Student: How does a nanobody grip a site where greasy aromatic rings lie among acidic side chains? The target is a Knr4/Smi1-like domain-containing protein from Bacteroidota.

Target: MTEFTLKWRFTEEEYDCLPEQHLNEFKPLDKVGAEFLADFLSDCKVHSKLPFKNGMFRNLDKAKILENNDKEITKWLYQRTIPFEKEVFLSWDGNNGMITKWKFVVKYWNSIFYGGADDLTVFDQSLEWILFFFHEDEIHFGTNKNYEPIAEFDEEWFVI

Starting nanobody: AVQLQASGGGFVQPGGSLRLSCAASGFTDPLSIDGWFRQAPGKEREFVSAIGRIPEKTYYADSVKGRFTISRDNSKNTVYLQMNSLRAEDTATYYCARNLRFFFSSLLTPSGYDVWGQGTQVTVSS

Co-folded model of the target and the binder:
């Protein structure tokens, strides 16, 4: 997609330039696709109350983004039990949406989400869970699966 | 596996009407979109209309707006295309299509669709 409004977050020198091989896995939606995805979330009333509509999920968890806890946030995301190769949908708003793999959300969340500026909803085609990045530097995870966060953290996962 | 069967084509005079049906078998994903495309001889397959499931949002090519109506009957797992005020240039083979478990950016082009039905011929002639 040639007109992704948020492309500068991944390609400009002042920001974390992603390796081309990883950047090729980021697939921006066109306006019709981004609108459809945002309209889906609105029709399901996902955010009719924040972070989620009351009773939408059996299991809730959250993390707080702080000045010096990026590794802790990455670990928290890693522990959500989502398969790393799973295709996920990202919706910032009706103009901005993207498809990528869960592992790149885990690795690059701080390029994907800018606190104070963004609300970002992440989900997959299973519709069994939603991850919500809130502009006040909170991340919320909701799931209807029987859920136990993965306790193990494999540092080798982060080697490119 | 999802299979699609288009039907309802035929011969009609200009100004006439036809209703196409696309019956689906198999599981239906809430994020899926059903589309109609058409192809005249010697031309590329072009977008006609599409309908989302949630939301039930409809899309039309400019050439058919106001004349064609897409709809869905969920109890029959069937999508319809009501074609009114038909013109000679509507003559084509009509195909229904669905994206399945993969949402992709090209909802208004053939590349956005994973499963295709067999075509049904629409001929508009005096």

Tutor: It has to cover nonpolar surface without stranding charges away from water. All structures and binding effects here are computed, not measured. Numbering runs sequentially along each chain, and each mutant is compared with the reference, the best design so far.

Student: Is it true that P55N would leave binding unaffected?

Tutor: No, predicted binding drops sharply. The binder's Pro55, in CDR2, rests against the target's helical Phe36, Asp39, Phe40 and Asp43. The asparagine mutant has no reliable placement, perhaps because a polar amide suits those rings poorly.

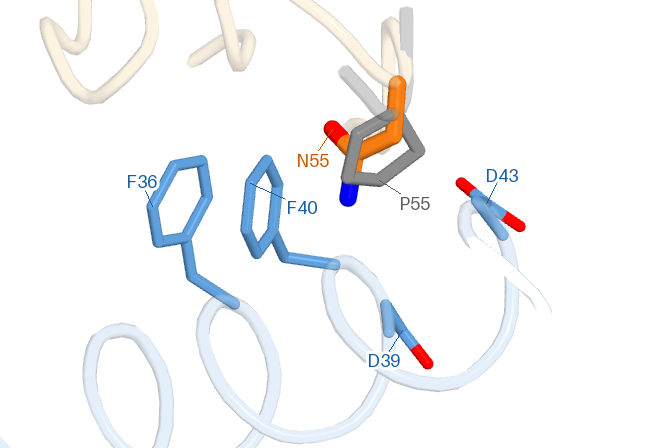
P55N beside target Phe36, Asp39, Phe40 and Asp43, with the old side chain gray, the new one orange and target residues blue. Each close-up shows one of several predicted models, with close polar atoms joined by dashes; the text follows the consensus of the predictions, so the two can differ.

Student: How would P55V change the interaction?

Tutor: It is predicted to weaken it greatly, leaving the docking uncertain. Valine is nonpolar too, so greasiness alone apparently cannot replace proline's ring.

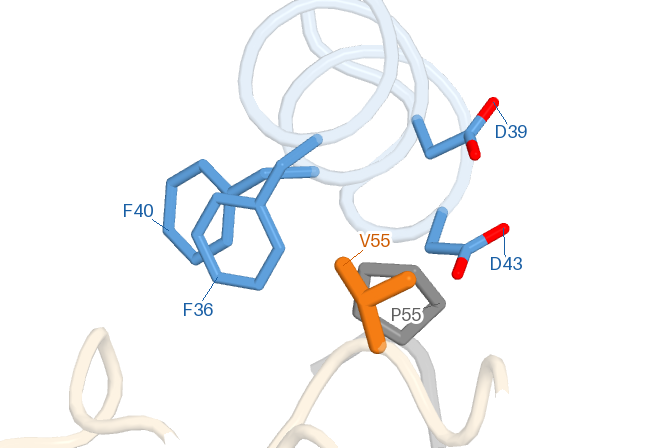
P55V with target Phe36, Asp39, Phe40 and Asp43.

Student: How's binding affected by G52R?

Tutor: Negatively, in the prediction. The binder's Gly52, in CDR2, only grazes target Phe36. With arginine no trustworthy complex emerges, possibly because a long side chain lacks room.

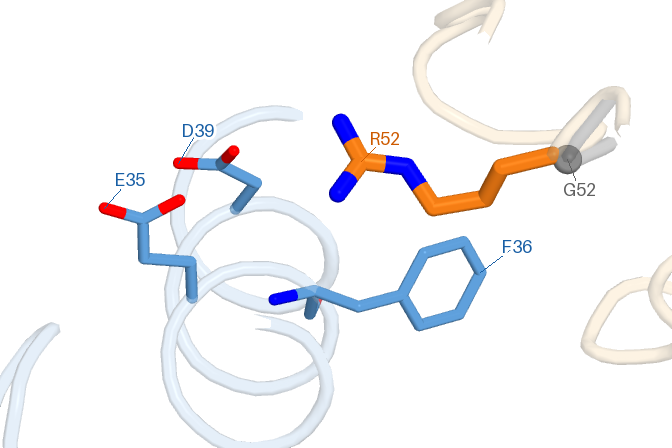
G52R overlaid on the reference pose, near target Glu35, Phe36 and Asp39.

Student: Is the G52W mutant predicted to bind more strongly?

Tutor: No, it appears to bind far more weakly, with no settled orientation. Tryptophan could in principle stack on target Phe36, but this result also suggests crowding.

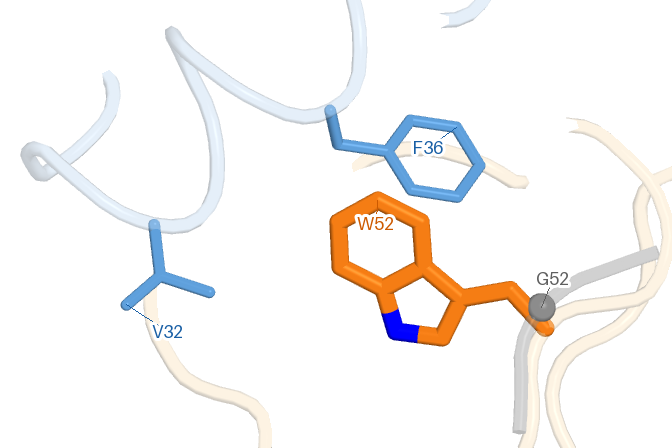
G52W with target Val32 and Phe36.

Student: Does P55H sacrifice binding strength?

Tutor: Yes, much of the predicted strength goes. Proline's packing on the target helix gives way to an uncertain fit, and histidine may be too large and polar.

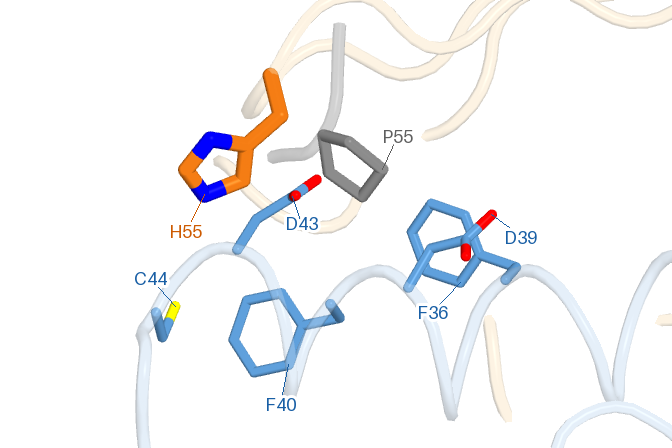
P55H among target Phe36, Asp39, Phe40, Asp43 and Cys44.

Student: Is it true that F102Y would leave binding unaffected?

Tutor: Yes, predicted binding is essentially unchanged, so the reference stays. In CDR3, either ring lies against target Glu87. The mutant lacks this position's backbone hydrogen bond to target Gln125, at no apparent net cost.

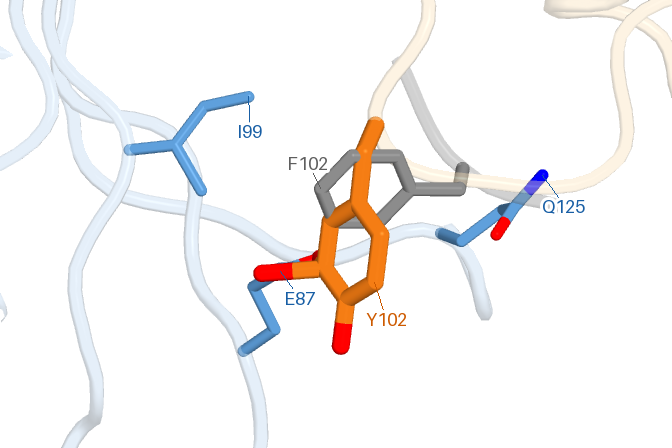
F102Y near target Glu87, Ile99 and Gln125.

Student: How would L31K change the interaction?

Tutor: It would weaken it severely, by the computation. The binder's Leu31, in CDR1, nestles against target Phe40, Phe89 and Gln125. The lysine mutant cannot be placed reliably, plausibly because burying a charge among rings is costly.

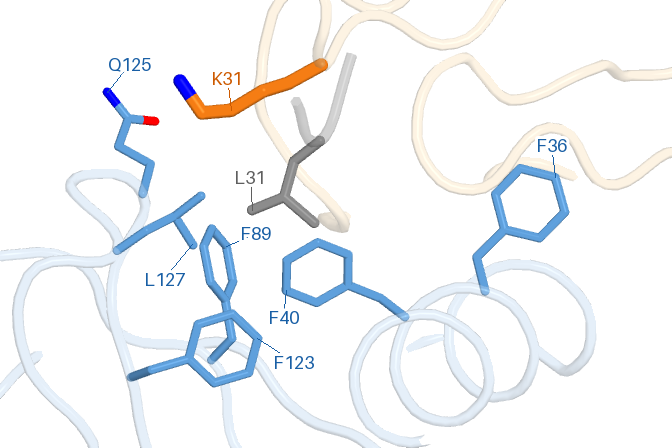
L31K among target Phe36, Phe40, Phe89, Phe123, Gln125 and Leu127.

Student: How's binding affected by P55Y?

Tutor: Very negatively, as modelled. No dependable arrangement replaces proline's contacts with the target helix. Tyrosine probably needs more space than is available, despite the aromatic neighbours.

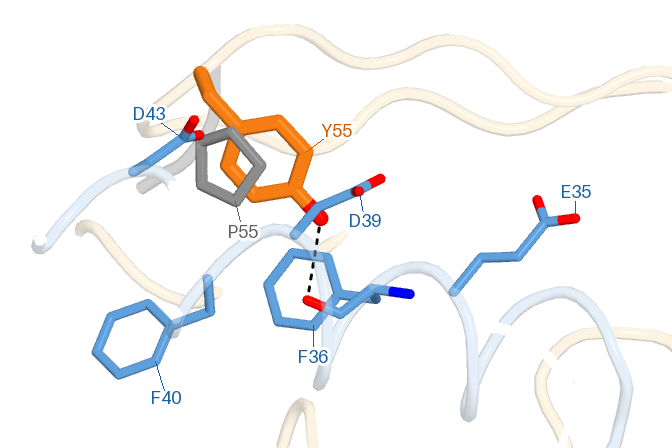
P55Y beside target Glu35, Phe36, Asp39, Phe40 and Asp43.

Student: Is the F102R mutant predicted to bind more strongly?

Tutor: No, it appears to bind more weakly. The original phenylalanine touches target Glu87, so a salt bridge seems possible, but the mutant's position is too uncertain to show one. This spot may prefer an uncharged side chain.

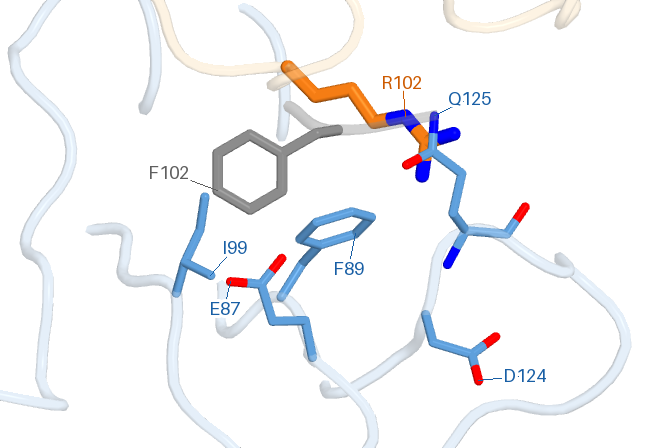
F102R overlaid on the reference pose, near target Glu87, Phe89, Ile99, Asp124 and Gln125.

Student: Does F104Y sacrifice binding strength?

Tutor: No, predicted strength is preserved, though the mutation is not kept. The binder's Phe104, in CDR3, only brushes target Lys27, Leu29 and Ile99, while tyrosine leans on target Glu87, apparently an even trade.

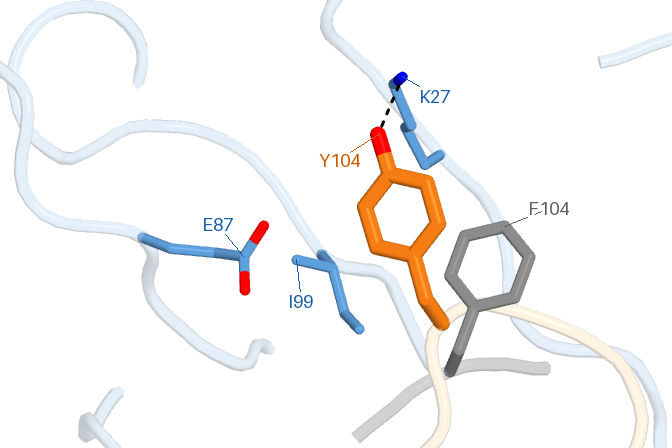
F104Y with target Lys27, Glu87 and Ile99.

Student: Is it true that K57Y would leave binding unaffected?

Tutor: No, computed binding falls steeply. The binder's Lys57, in CDR2, forms salt bridges with target Glu35 and Asp39. Neutral tyrosine cannot, which may explain why no clear binding mode remains.

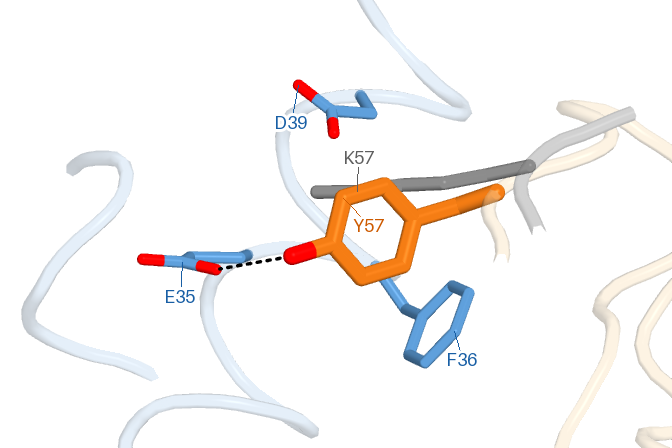
K57Y beside target Glu35, Phe36 and Asp39.

Student: How would L31H change the interaction?

Tutor: It is expected to weaken it greatly, and the complex is poorly defined. Taken with the lysine mutant, this suggests that target Phe40 and Phe89 favor a nonpolar partner.

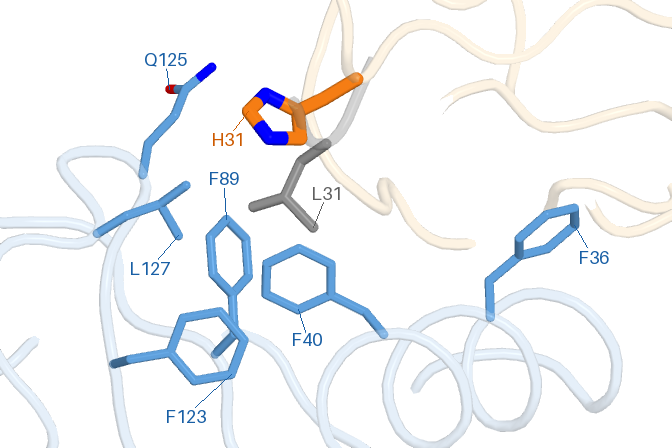
L31H among target Phe36, Phe40, Phe89, Phe123, Gln125 and Leu127.

Student: How's binding affected by P55L?

Tutor: Very negatively in the prediction, again without a reliable fit on the target helix. Polar, aromatic and aliphatic replacements all fare badly, so proline's compact shape or its restraint on the loop probably matters.

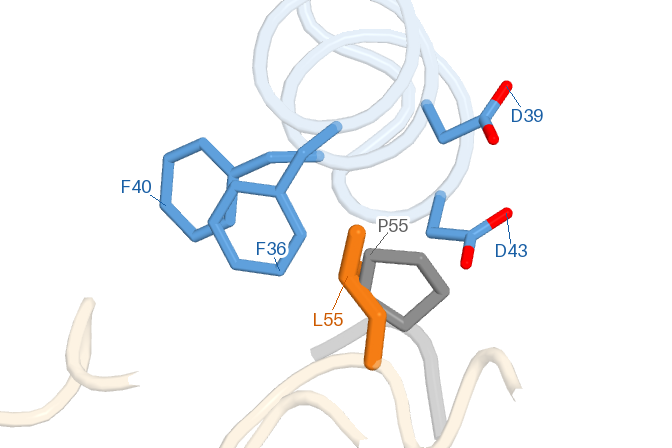
P55L with target Phe36, Asp39, Phe40 and Asp43.

Student: Is the S106G mutant predicted to bind more strongly?

Tutor: Yes, it appears to, and it becomes the reference. The binder's Ser106, in CDR3, hardly reaches target Asp30, whereas glycine hydrogen-bonds to it through the backbone. Binder Phe104 also gains contact with target Phe89, although binder Leu100 loses its backbone hydrogen bond to target Gln125. Glycine's flexibility may let the loop settle differently.

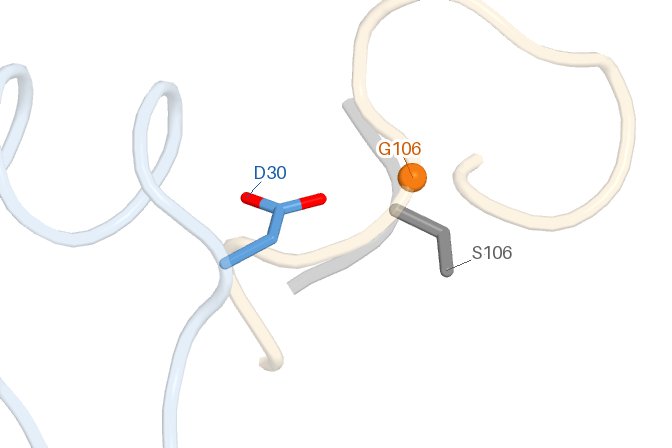
S106G beside target Asp30.

Student: Does F102L sacrifice binding strength?

Tutor: No, predicted strength improves, and F102L joins S106G in the reference. In this background, both phenylalanine and leucine lie against target Phe89 and Gln125. Binder Leu31 gains contact with target Phe123, while binder Asp29 stops packing against target Gln125. Leucine may fit more easily, but the contacts do not settle why.

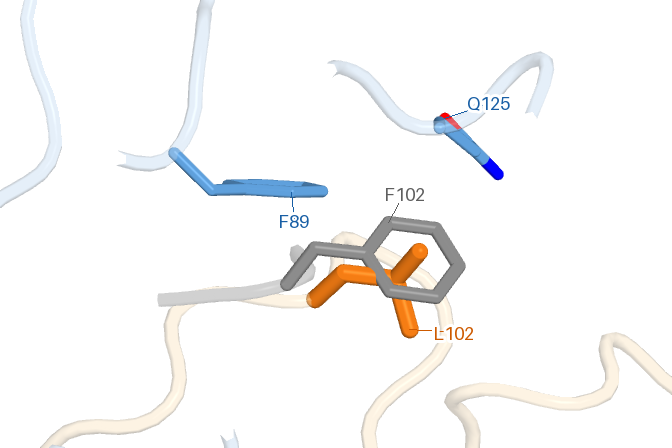
F102L with target Phe89 and Gln125.

Student: Is it true that D29H would leave binding unaffected?

Tutor: No, predicted binding rises, and the mutation is carried forward. The binder's Asp29, in CDR1, hydrogen-bonds to target Gln125. Histidine bonds to that residue's backbone and rests against both it and target Leu127. The added packing may help, as may shedding a negative charge near an acidic target. Elsewhere, binder Pro55 picks up target Phe36, a contact absent from the preceding reference. Binder Leu102 leaves target Gln125, and binder Ser105 loses a hydrogen bond to the backbone of target Asp30.

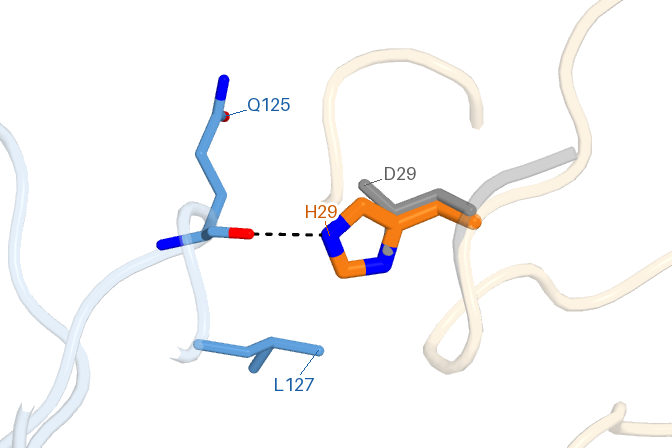
D29H beside target Gln125 and Leu127.

Student: How would L107G change the interaction?

Tutor: It would weaken it greatly, as modelled. The binder's Leu107, in CDR3, covers target Val32, while glycine keeps no lasting contact. Binder Phe104 also slips from target Phe36 and Phe89 to target Ile99. New contacts from binder Leu100 to target Gln125 and binder Phe103 to target Gly33 do not compensate, so the leucine probably helps position the loop.

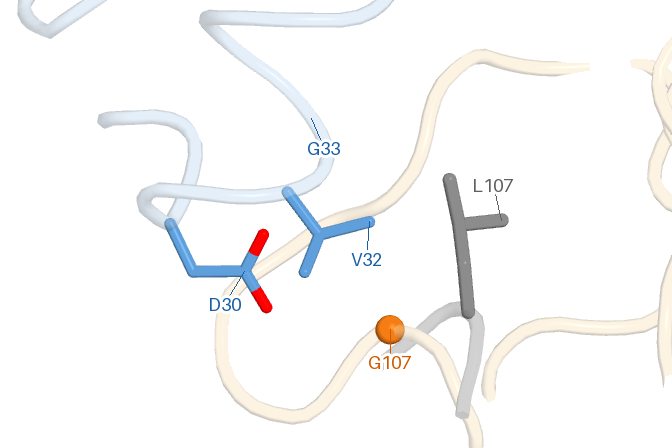
L107G near target Asp30, Val32 and Gly33.

Student: How's binding affected by S32F?

Tutor: Very negatively, by the prediction. At this CDR1 position, serine and phenylalanine alike only skim target Phe36. Yet binder Phe104 loses target Phe89 and binder Gly106 loses its bond to target Asp30, while binder Leu100 regains its bond to target Gln125. The added bulk may disturb CDR3 indirectly.

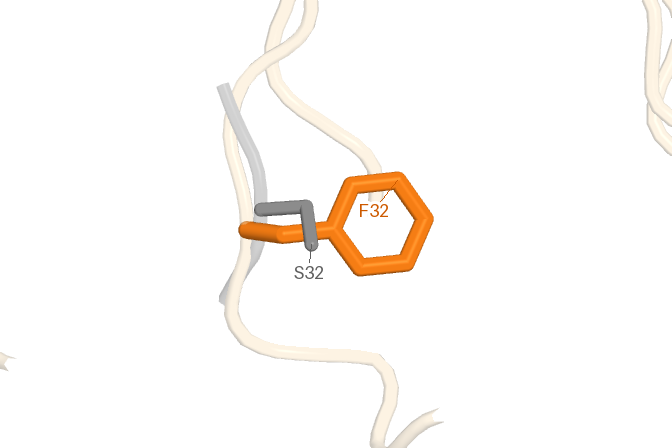
S32F, with no target residue close enough to be drawn.

Student: Which design ranks highest overall?

Tutor: D29H+F102L+S106G, which is predicted to bind far better than the start and has a confidently modelled interface.

Final nanobody: AVQLQASGGGFVQPGGSLRLSCAASGFTHPLSIDGWFRQAPGKEREFVSAIGRIPEKTYYADSVKGRFTISRDNSKNTVYLQMNSLRAEDTATYYCARNLRLFFSGLLTPSGYDVWGQGTQVTVSS

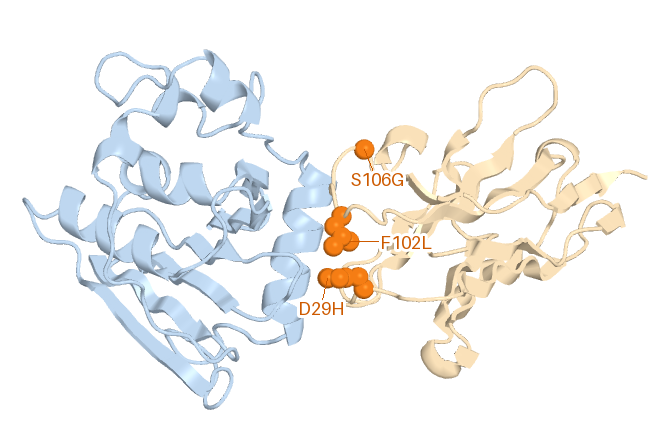
The whole final complex, with the target pale blue, the binder pale orange and side chains that differ from the start as orange spheres.

Student: So what does this target want from a binder?

Tutor: The predictions favor nonpolar cover for its aromatic patch. Binder Leu31, Ile33, Ile54, Pro55, Leu102 and Phe104 share target Phe36, Phe40 and Phe89 between them, while binder Tyr59, Leu107 and Leu108 cover target Val32. Around that patch, they favor a positive side chain at binder position 57 for target Glu35 and Asp39, histidine at 29 for target Gln125 and Leu127, and glycine at 106, whose backbone reaches target Asp30.

In the binder, they argue against replacing Pro55, adding bulk at 52 or 32, putting polar or charged groups at 31 or arginine at 102, and giving up the charge of Lys57 or the side chain of Leu107.